The target was a protein from Bdellovibrionota containing a ligand-binding domain of the AsnC/Lrp transcription regulator family. Its site consisted mainly of two loops and the adjoining strand residues.

Target sequence, possibly one domain of the protein: MSSKQSWQAWVDVKWKPGTPTTAWENWNGNPKVKGAWSTLGDWDCRLWLNVQTPDELEDFVWKDIRKNQWVDTTQTHWAKQWF

Starting minibinder, 94 residues: SPLDPASLAEAERAAEELIRVAEERWGDSPRIERLGVRLVRLLQRAGASGDFKLMHLLYFFIGQIKRNGAVSPEQQRERIEDLREVLRRIRALQ

Modelled complex:
């Protein structure tokens, strides 16, 4: 990783009520997921994505994140690293 | 990092209180959530927050309690059993 000016993408996820504790497992090992975190607050988890374009991001959100039957809502972030 | 026995003992008591309140007052989700977040902070202070399974169950519980009015009685029992596993793991660290 030589560039320090790439854009980063992450997605906050809120689970449906009654979601099993294993709901995240279908994303484990996915090459477009750089990292995943449990979060506290208004969201339940965060996915850090290995995508390069807005089209790739939208495609992954719709085909891989929102297709998970347990996902209630998502919020996408497209971010520029400061340092 | 090293574990702090005093913080672990406090975390054990906090987990017991969380379970008791969740069993007796399931509908009081703000109180249950506050107790859950307090337990997270005690486990962090104790140096125990690196235990993935323990912390996953606890974080998942906190997220689900915000929506506890939509869960079935069976799901409620499952969440309380998750807390009992958290308690068992805290005890095992001592």
């Amino acid at each position: 990783m030589s560039s320090k000016q790439s854009w980063q993408a992450w997605v906050d996820v809120k689970w449906k009520p009654g979601t099993p504790t294993t709901a995240w497992e279908n994303w484990n090992g996915n090459p477009k997921v750089k990292g995943a975190w449990s979060t506290l607050g208004d969201w339940d988890c965060r996915l850090w994505l290995n995508v390069q374009t807005p089209d790739e991001l939208e495609d992954f959100v719709w085909k891989d994140i929102r297709k998970n039957q347990w996902v209630d809502t998502t919020q996408t972030h497209w971010a520029k690293q400061w340092f | 990092s090293p574990l702090d026995p005093a913080s672990l003992a406090e975390a054990e008591r906090a987990a017991e209180e969380l379970i008791r309140v969740a069993e007796e007052r399931w509908g009081d989700s703000p109180r249950i959530e506050r107790l859950g977040v307090r337990l997270v902070r005690l486990l962090q202070r104790a140096g125990a927050s690196g235990d993935f399974k323990l912390m996953h169950l606890l974080y998942f519980f906190i997220g689900q309690i915000k929506r506890n009015g939509a869960v079935s009685p069976e799901q409620q029992r499952e969440r309380i059993e998750d807390l009992r596993e958290v308690l068992r793991r805290i005890r095992a660290l001592q």

All structures and binding effects described here came from computation rather than measurement. Each variant was made from, and compared with, the best design so far, called the reference. Substitutions always refer to the binder, and target residues are identified as such.

The starting binder engaged the site mainly through helix 3. Along one target loop, His56 hydrogen-bonded to the backbone of target Thr21, and Gln64 to that of target Lys16 and Gly18, with Phe60 packed alongside. At the other, Tyr59 and Ile62 lay against target Leu40.

Phe52Trp + Leu57Phe + Tyr59Phe + Asn68Tyr scored above the starting design and became the reference. Trp52 reached target Trp24, Phe57 rested more fully on target Thr21, and Phe59 added target Thr39 to its neighbours. Where Asn68 had lacked a steady partner, Tyr68 hydrogen-bonded to the backbone of target Trp15 and lay against target Lys16 and Pro17. The added aromatic surface probably helped, although no single substitution could be credited.

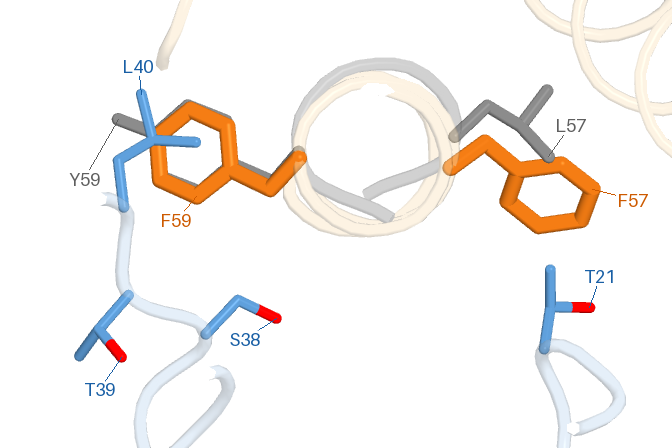
Tyr59Phe and Leu57Phe, with old side chains in gray and new ones in orange, beside target Thr21, Ser38, Thr39 and Leu40 in blue. These views use one predicted model apiece and draw its polar contacts as dashes; the description keeps to bonds found in a majority of the models.

Pro5Ala + Leu54Ile + Gln64Glu + Val71Pro scored far below the reference. The binder could no longer be placed reliably. Of the replaced residues, only Gln64 had made steady contact, through hydrogen bonds to the target backbone. Glutamate lacks the amide's hydrogen-bond donor, a plausible cause, though the other substitutions may have disturbed the fold.

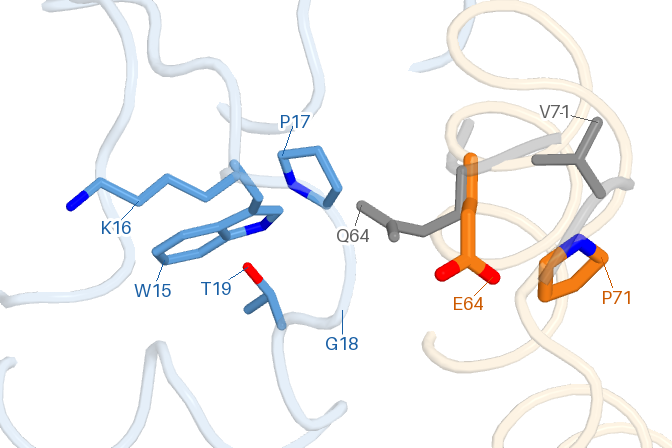
Gln64Glu and Val71Pro with the target segment from Trp15 to Thr19.

Gly63Arg alone also scored far below the reference. Gly63 had only grazed target Asp44, and arginine gave no dependable model of the complex. Despite the prospect of a salt bridge, there was probably too little room for so long a side chain.

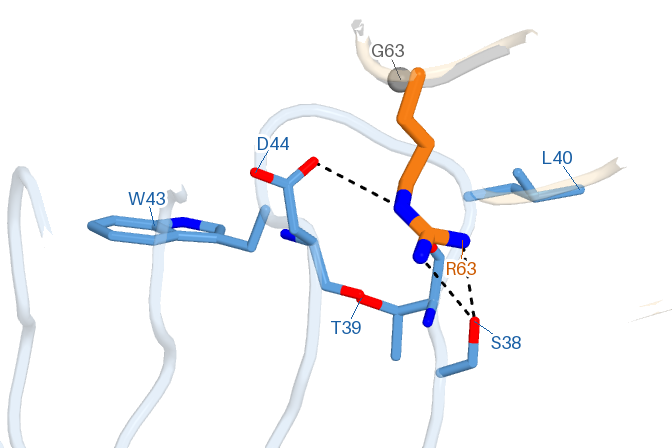
Gly63Arg near target Thr39, Leu40 and Asp44.

With Arg67Leu, the design scored below the reference, and its placement became uncertain. Arg67 had formed a salt bridge with target Asp44 and a hydrogen bond to the backbone of target Asp42. Leucine could supply neither, which apparently outweighed any relief from removing a positive charge beside target Lys14.

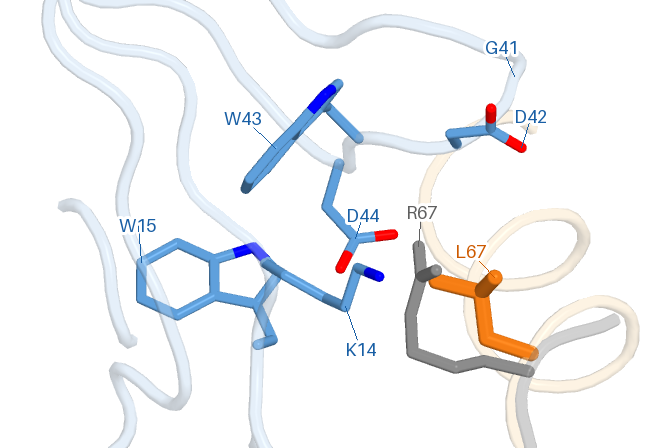
Arg67Leu near target Lys14, Asp42 and Asp44.

Gly63Lys + Arg67Asn scored far below the reference. No trustworthy bound arrangement emerged. Lysine may have crowded position 63, while the short, neutral asparagine could not reproduce the salt bridge of Arg67.

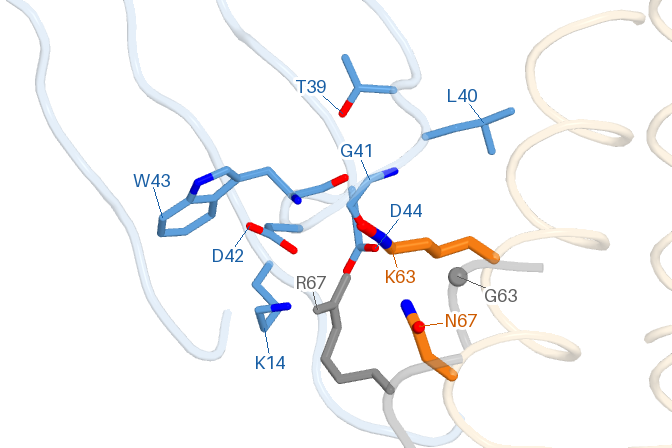
Arg67Asn and Gly63Lys with target Lys14 and the target segment from Thr39 to Asp44.

Gly63Asn + Gln75Val scored above the reference and was carried forward. Unlike glycine, Asn63 hydrogen-bonded to target Asp44 and the backbone of target Thr39 and Gly41, while touching target Leu40. A compact amide, able both to donate and to accept hydrogen bonds, seemed well matched to this loop. On helix 4, Val75 settled against target Gly18, which glutamine had only brushed. The gain came despite the loss of Gln64's bonds to the target backbone and a salt bridge between Lys66 and target Asp42.

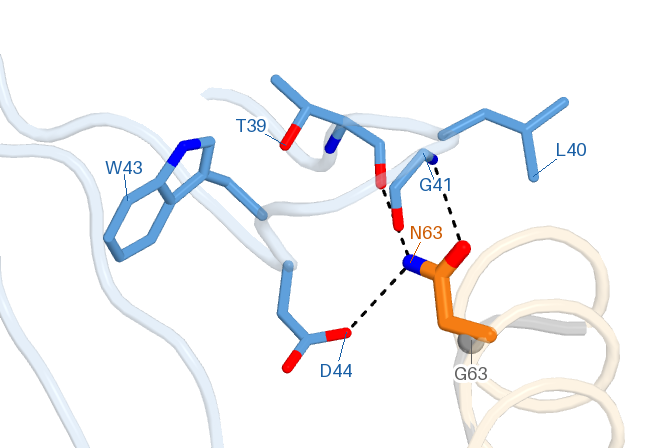
Gly63Asn beside target Thr39, Leu40, Gly41 and Asp44.

Phe60Val scored above this reference and replaced it. Phenylalanine had touched target Trp15, Thr19, Pro20 and Thr21, whereas valine kept only the last of these. However, His56 now met target Ser38, and Gln64 regained backbone hydrogen bonding and lay against target Pro17. The smaller residue may have let its neighbours seat better.

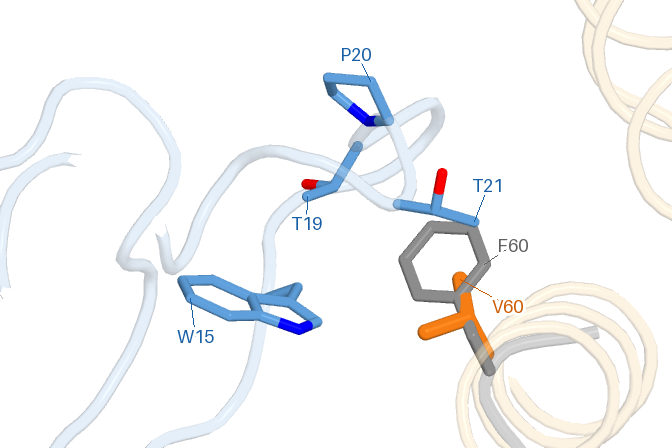
Phe60Val beside target Trp15, Thr19, Pro20 and Thr21.

Phe57Lys + Gln64Tyr + Tyr68Asn + Arg79Leu scored far below the reference. Positions 64, 68 and 79 all lost hydrogen bonds to the target backbone, and Lys57 retained little of the ring's contact with target Thr21. The binder shifted, and a new salt bridge from Lys53 to target Glu25 evidently did not compensate.

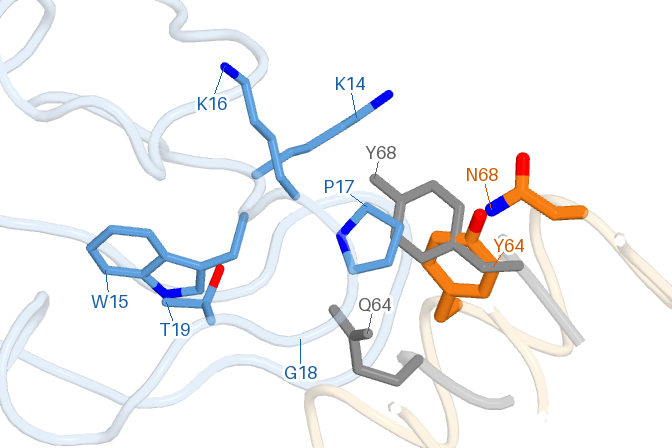
Gln64Tyr and Tyr68Asn along the target segment from Lys14 to Thr19.

On its own, Gln64Ser scored far below the reference. Glutamine had reached the backbone of target Lys16 and Gly18, but serine made no lasting contact. Polarity alone appeared insufficient without the length to span the gap.

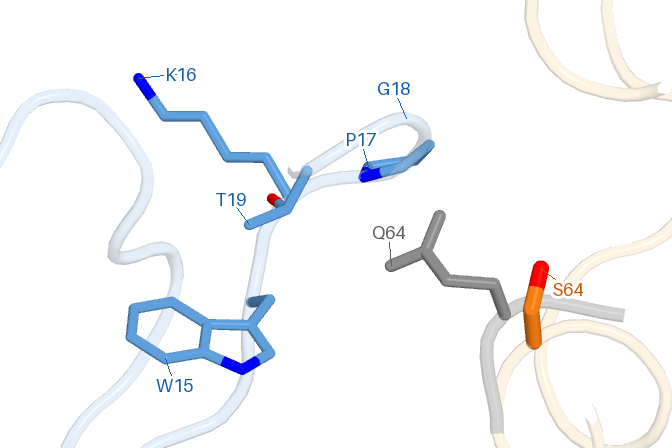
Gln64Ser near target Lys16, Pro17 and Gly18.

The Tyr68Glu + Asp82Leu variant likewise scored far below the reference. Glu68 merely skimmed target Pro17, giving up the tyrosine's packing and hydrogen bond, and Leu82 lost the aspartate's contact with target Thr21. His56 and Gln64 also lost bonds to the target backbone, suggesting that the disturbance spread along the helix.

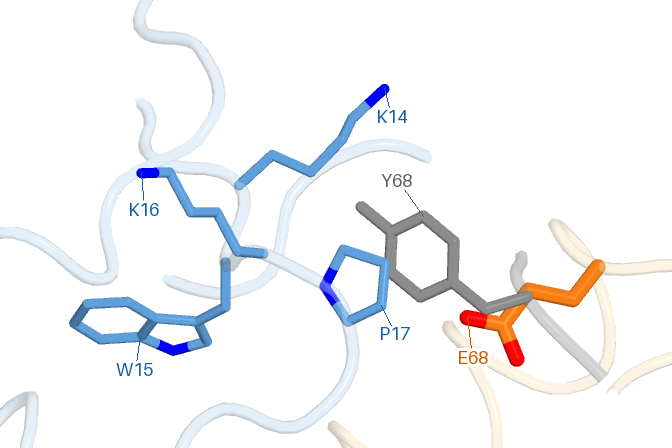
Tyr68Glu near target Trp15, Lys16 and Pro17.

The reversion Asn63Gly scored below the reference. It removed the hydrogen bonds to target Thr39, Gly41 and Asp44. Because Val75 remained, this comparison isolated a contribution of the asparagine to predicted binding.

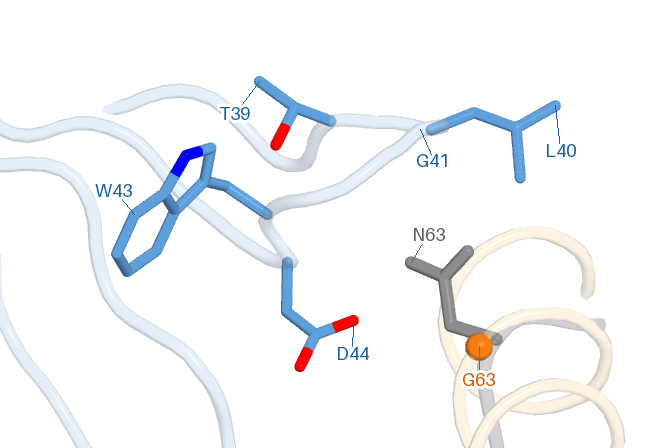
Asn63Gly beside target Thr39, Gly41 and Asp44.

Pro5Ser + Phe57Leu + Asn63Gly + Tyr68Asn scored far below the reference, with no reliable docking. Pro5 had made no steady target contact, but the other three residues had together engaged both loops. Weakening both sides probably explained why the drop exceeded that for Asn63Gly alone.

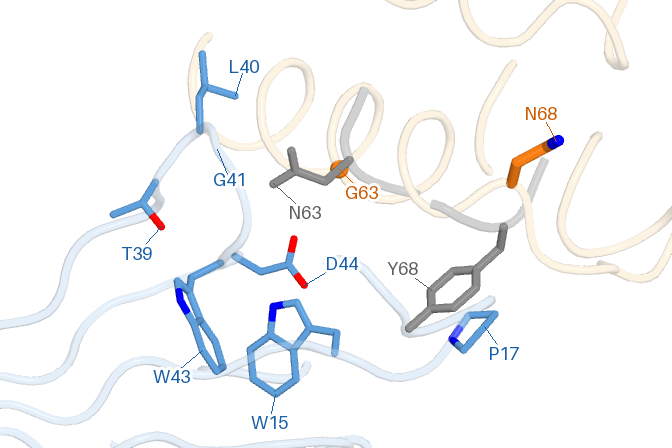
Asn63Gly and Tyr68Asn with target Trp15, Pro17, Thr39, Gly41 and Asp44.

Combining Phe57Ile + Phe59Leu + Tyr68Gln + Arg79Lys gave a variant that scored far below the reference. In the shifted complex, Ile57 still met target Thr21, but Leu59 kept only target Leu40 of the ring's partners. Gln68 had no steady partner, and Lys79 lost the arginine's bond to the backbone of target Thr19. Preserving hydrophobicity or charge seemed a poor substitute for preserving shape.

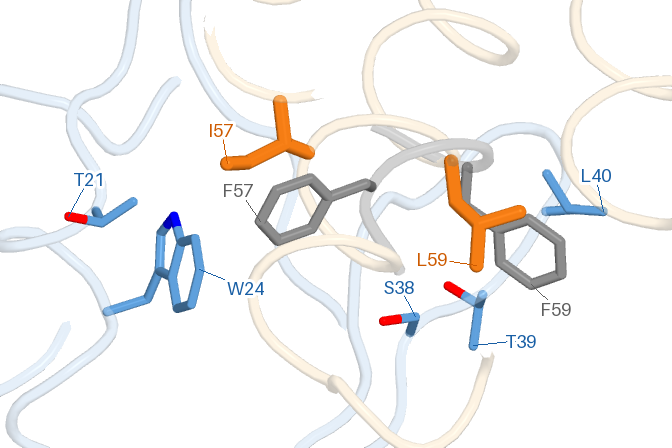
Phe59Leu and Phe57Ile with target Thr21, Trp24, Ser38 and Leu40.

Phe59Tyr + Arg67Pro + Tyr68Met + Val75Ala scored far below the reference. The complex was too uncertain to assign new contacts. The polar groups of Arg67 and Tyr68 were gone, and proline, which lacks a backbone amide hydrogen, may have distorted helix 3. The individual effects could not be separated.

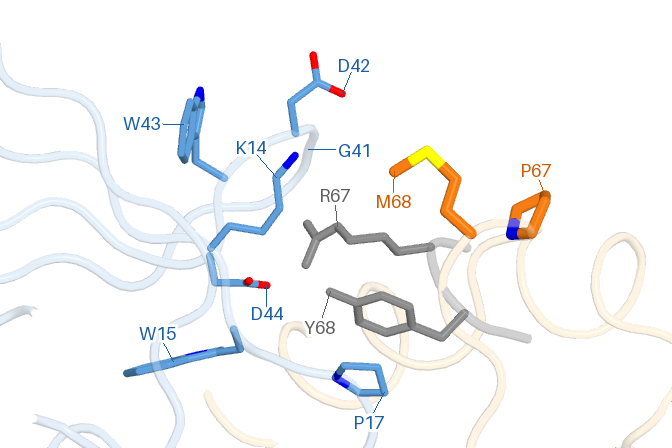
Arg67Pro and Tyr68Met, overlaid on the reference's pose, near target Trp15, Pro17, Asp42 and Asp44.

With Arg67Leu + Tyr68Ile, the design again scored far below the reference and lacked a convincing placement. Both new side chains were purely hydrocarbon, so neither could replace the salt bridge to target Asp44 or the hydrogen bonds to the target backbone.

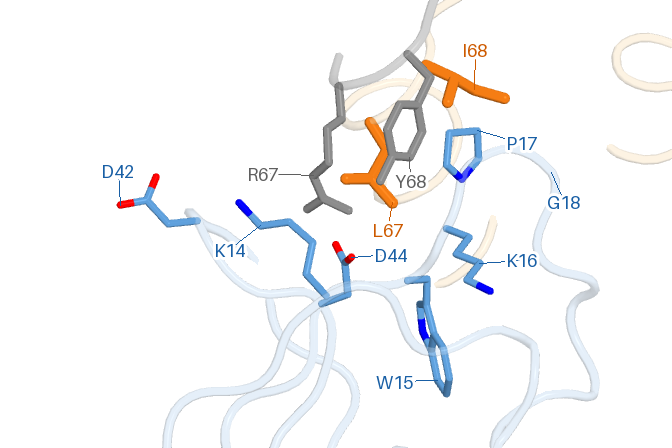
Arg67Leu and Tyr68Ile near target Lys14, Trp15, Pro17 and Asp44.

Arg67Met scored far below the reference as well. Methionine lay against target Pro17 instead of bonding to target Gly41, Asp42 and Asp44, and neighbouring Tyr68 lost its hold on target Trp15 and Lys16. As with leucine, the likely deficit was the charged, hydrogen-bonding guanidinium group.

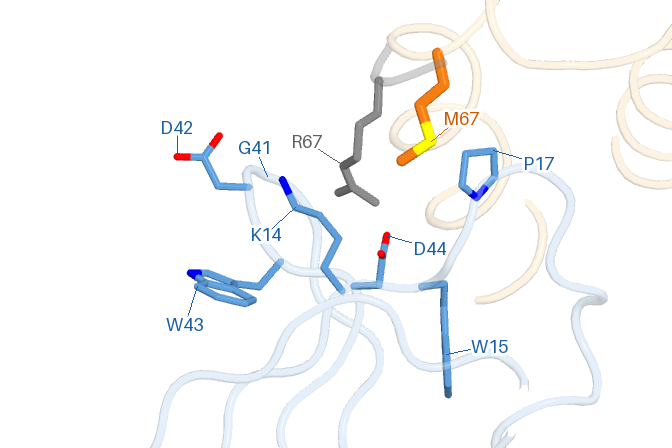
Arg67Met with target Pro17, Gly41, Asp42 and Asp44.

Phe59Tyr, taken alone, scored above the reference and was kept, restoring the starting residue. Both rings lay against target Ser38, Thr39 and Leu40, so the contacts did not explain the gain. The result suggested that the earlier Tyr59Phe had been carried along by the substitutions accompanying it.

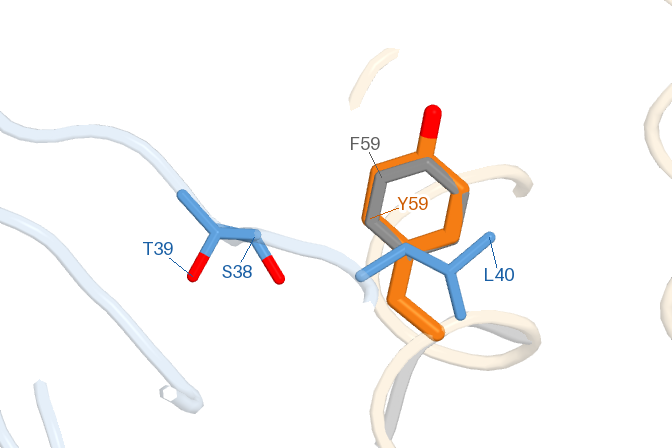
Phe59Tyr beside target Ser38, Thr39 and Leu40.

His56Trp scored far below the new reference. Tryptophan kept the bond to the backbone of target Thr21 and added contact with target Trp15, but lost the histidine's packing and hydrogen bond with target Ser38. The smaller imidazole, with two ring nitrogens, seemed better suited to bridging the two sides of the site.

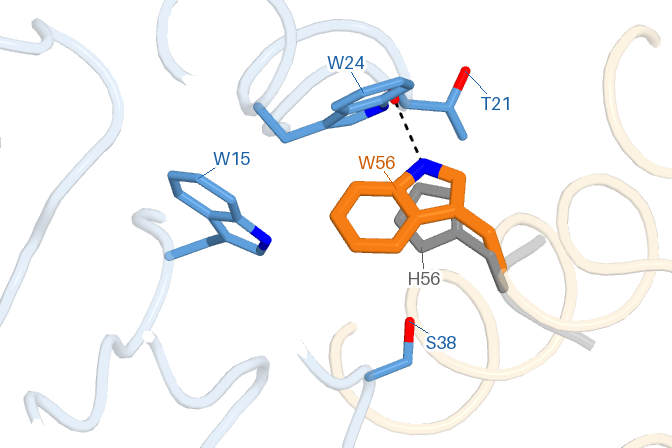
His56Trp among target Trp15, Thr21, Trp24 and Ser38.

His56Asn + Tyr68Ile scored far below the reference and yielded no well-defined complex. Asparagine may have been too short to link target Thr21 and Ser38, while isoleucine lacked the tyrosine's ring and hydroxyl. Either loss could have dominated.

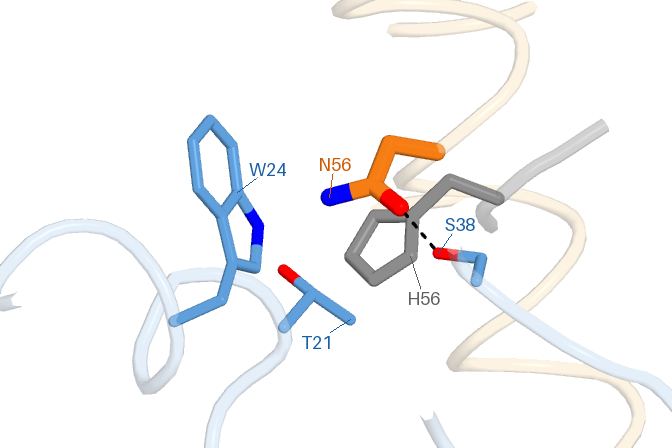
His56Asn near target Thr21, Trp24 and Ser38.

The best design overall was therefore the one produced by the single Phe59Tyr substitution. It carried Phe52Trp + Leu57Phe + Phe60Val + Gly63Asn + Asn68Tyr + Gln75Val relative to the starting design, scored far above it, and had a confidently predicted interface.

Final sequence: SPLDPASLAEAERAAEELIRVAEERWGDSPRIERLGVRLVRLLQRAGASGDWKLMHFLYVFINQIKRYGAVSPEVQRERIEDLREVLRRIRALQ

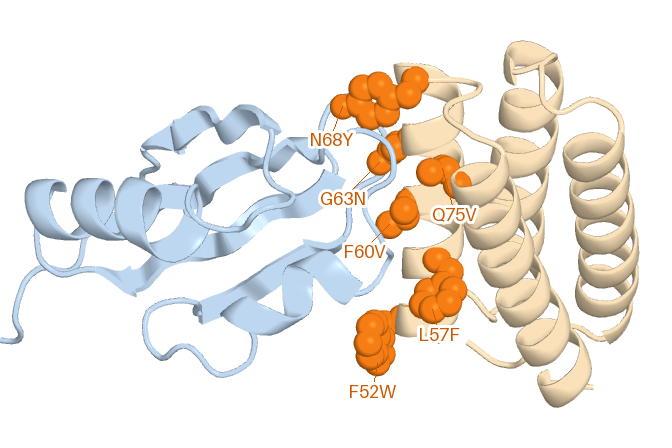
The whole final complex, with the target in pale blue, the binder in pale orange and side chains that differ from the start as orange spheres.

For this target, the predictions favored a helix presenting polar side chains of the right reach to exposed backbone. His56 bridged target Thr21 and Ser38, Gln64 reached target Lys16 and Gly18, and the compact Asn63 and positively charged Arg67 engaged target Asp44 and the loop preceding it. Single substitutions supported each of these, as well as tyrosine at position 59 and valine at position 60, both over phenylalanine. Tyr68 appeared valuable for its ring and hydroxyl, although it was never changed alone. Trp52, Phe57 and Val75, also untested in isolation, supplied surrounding packing with Ile62. The predictions disfavored long, positive side chains at position 63, a short one at 64, hydrophobic replacements at 67 and a bulkier ring at 56.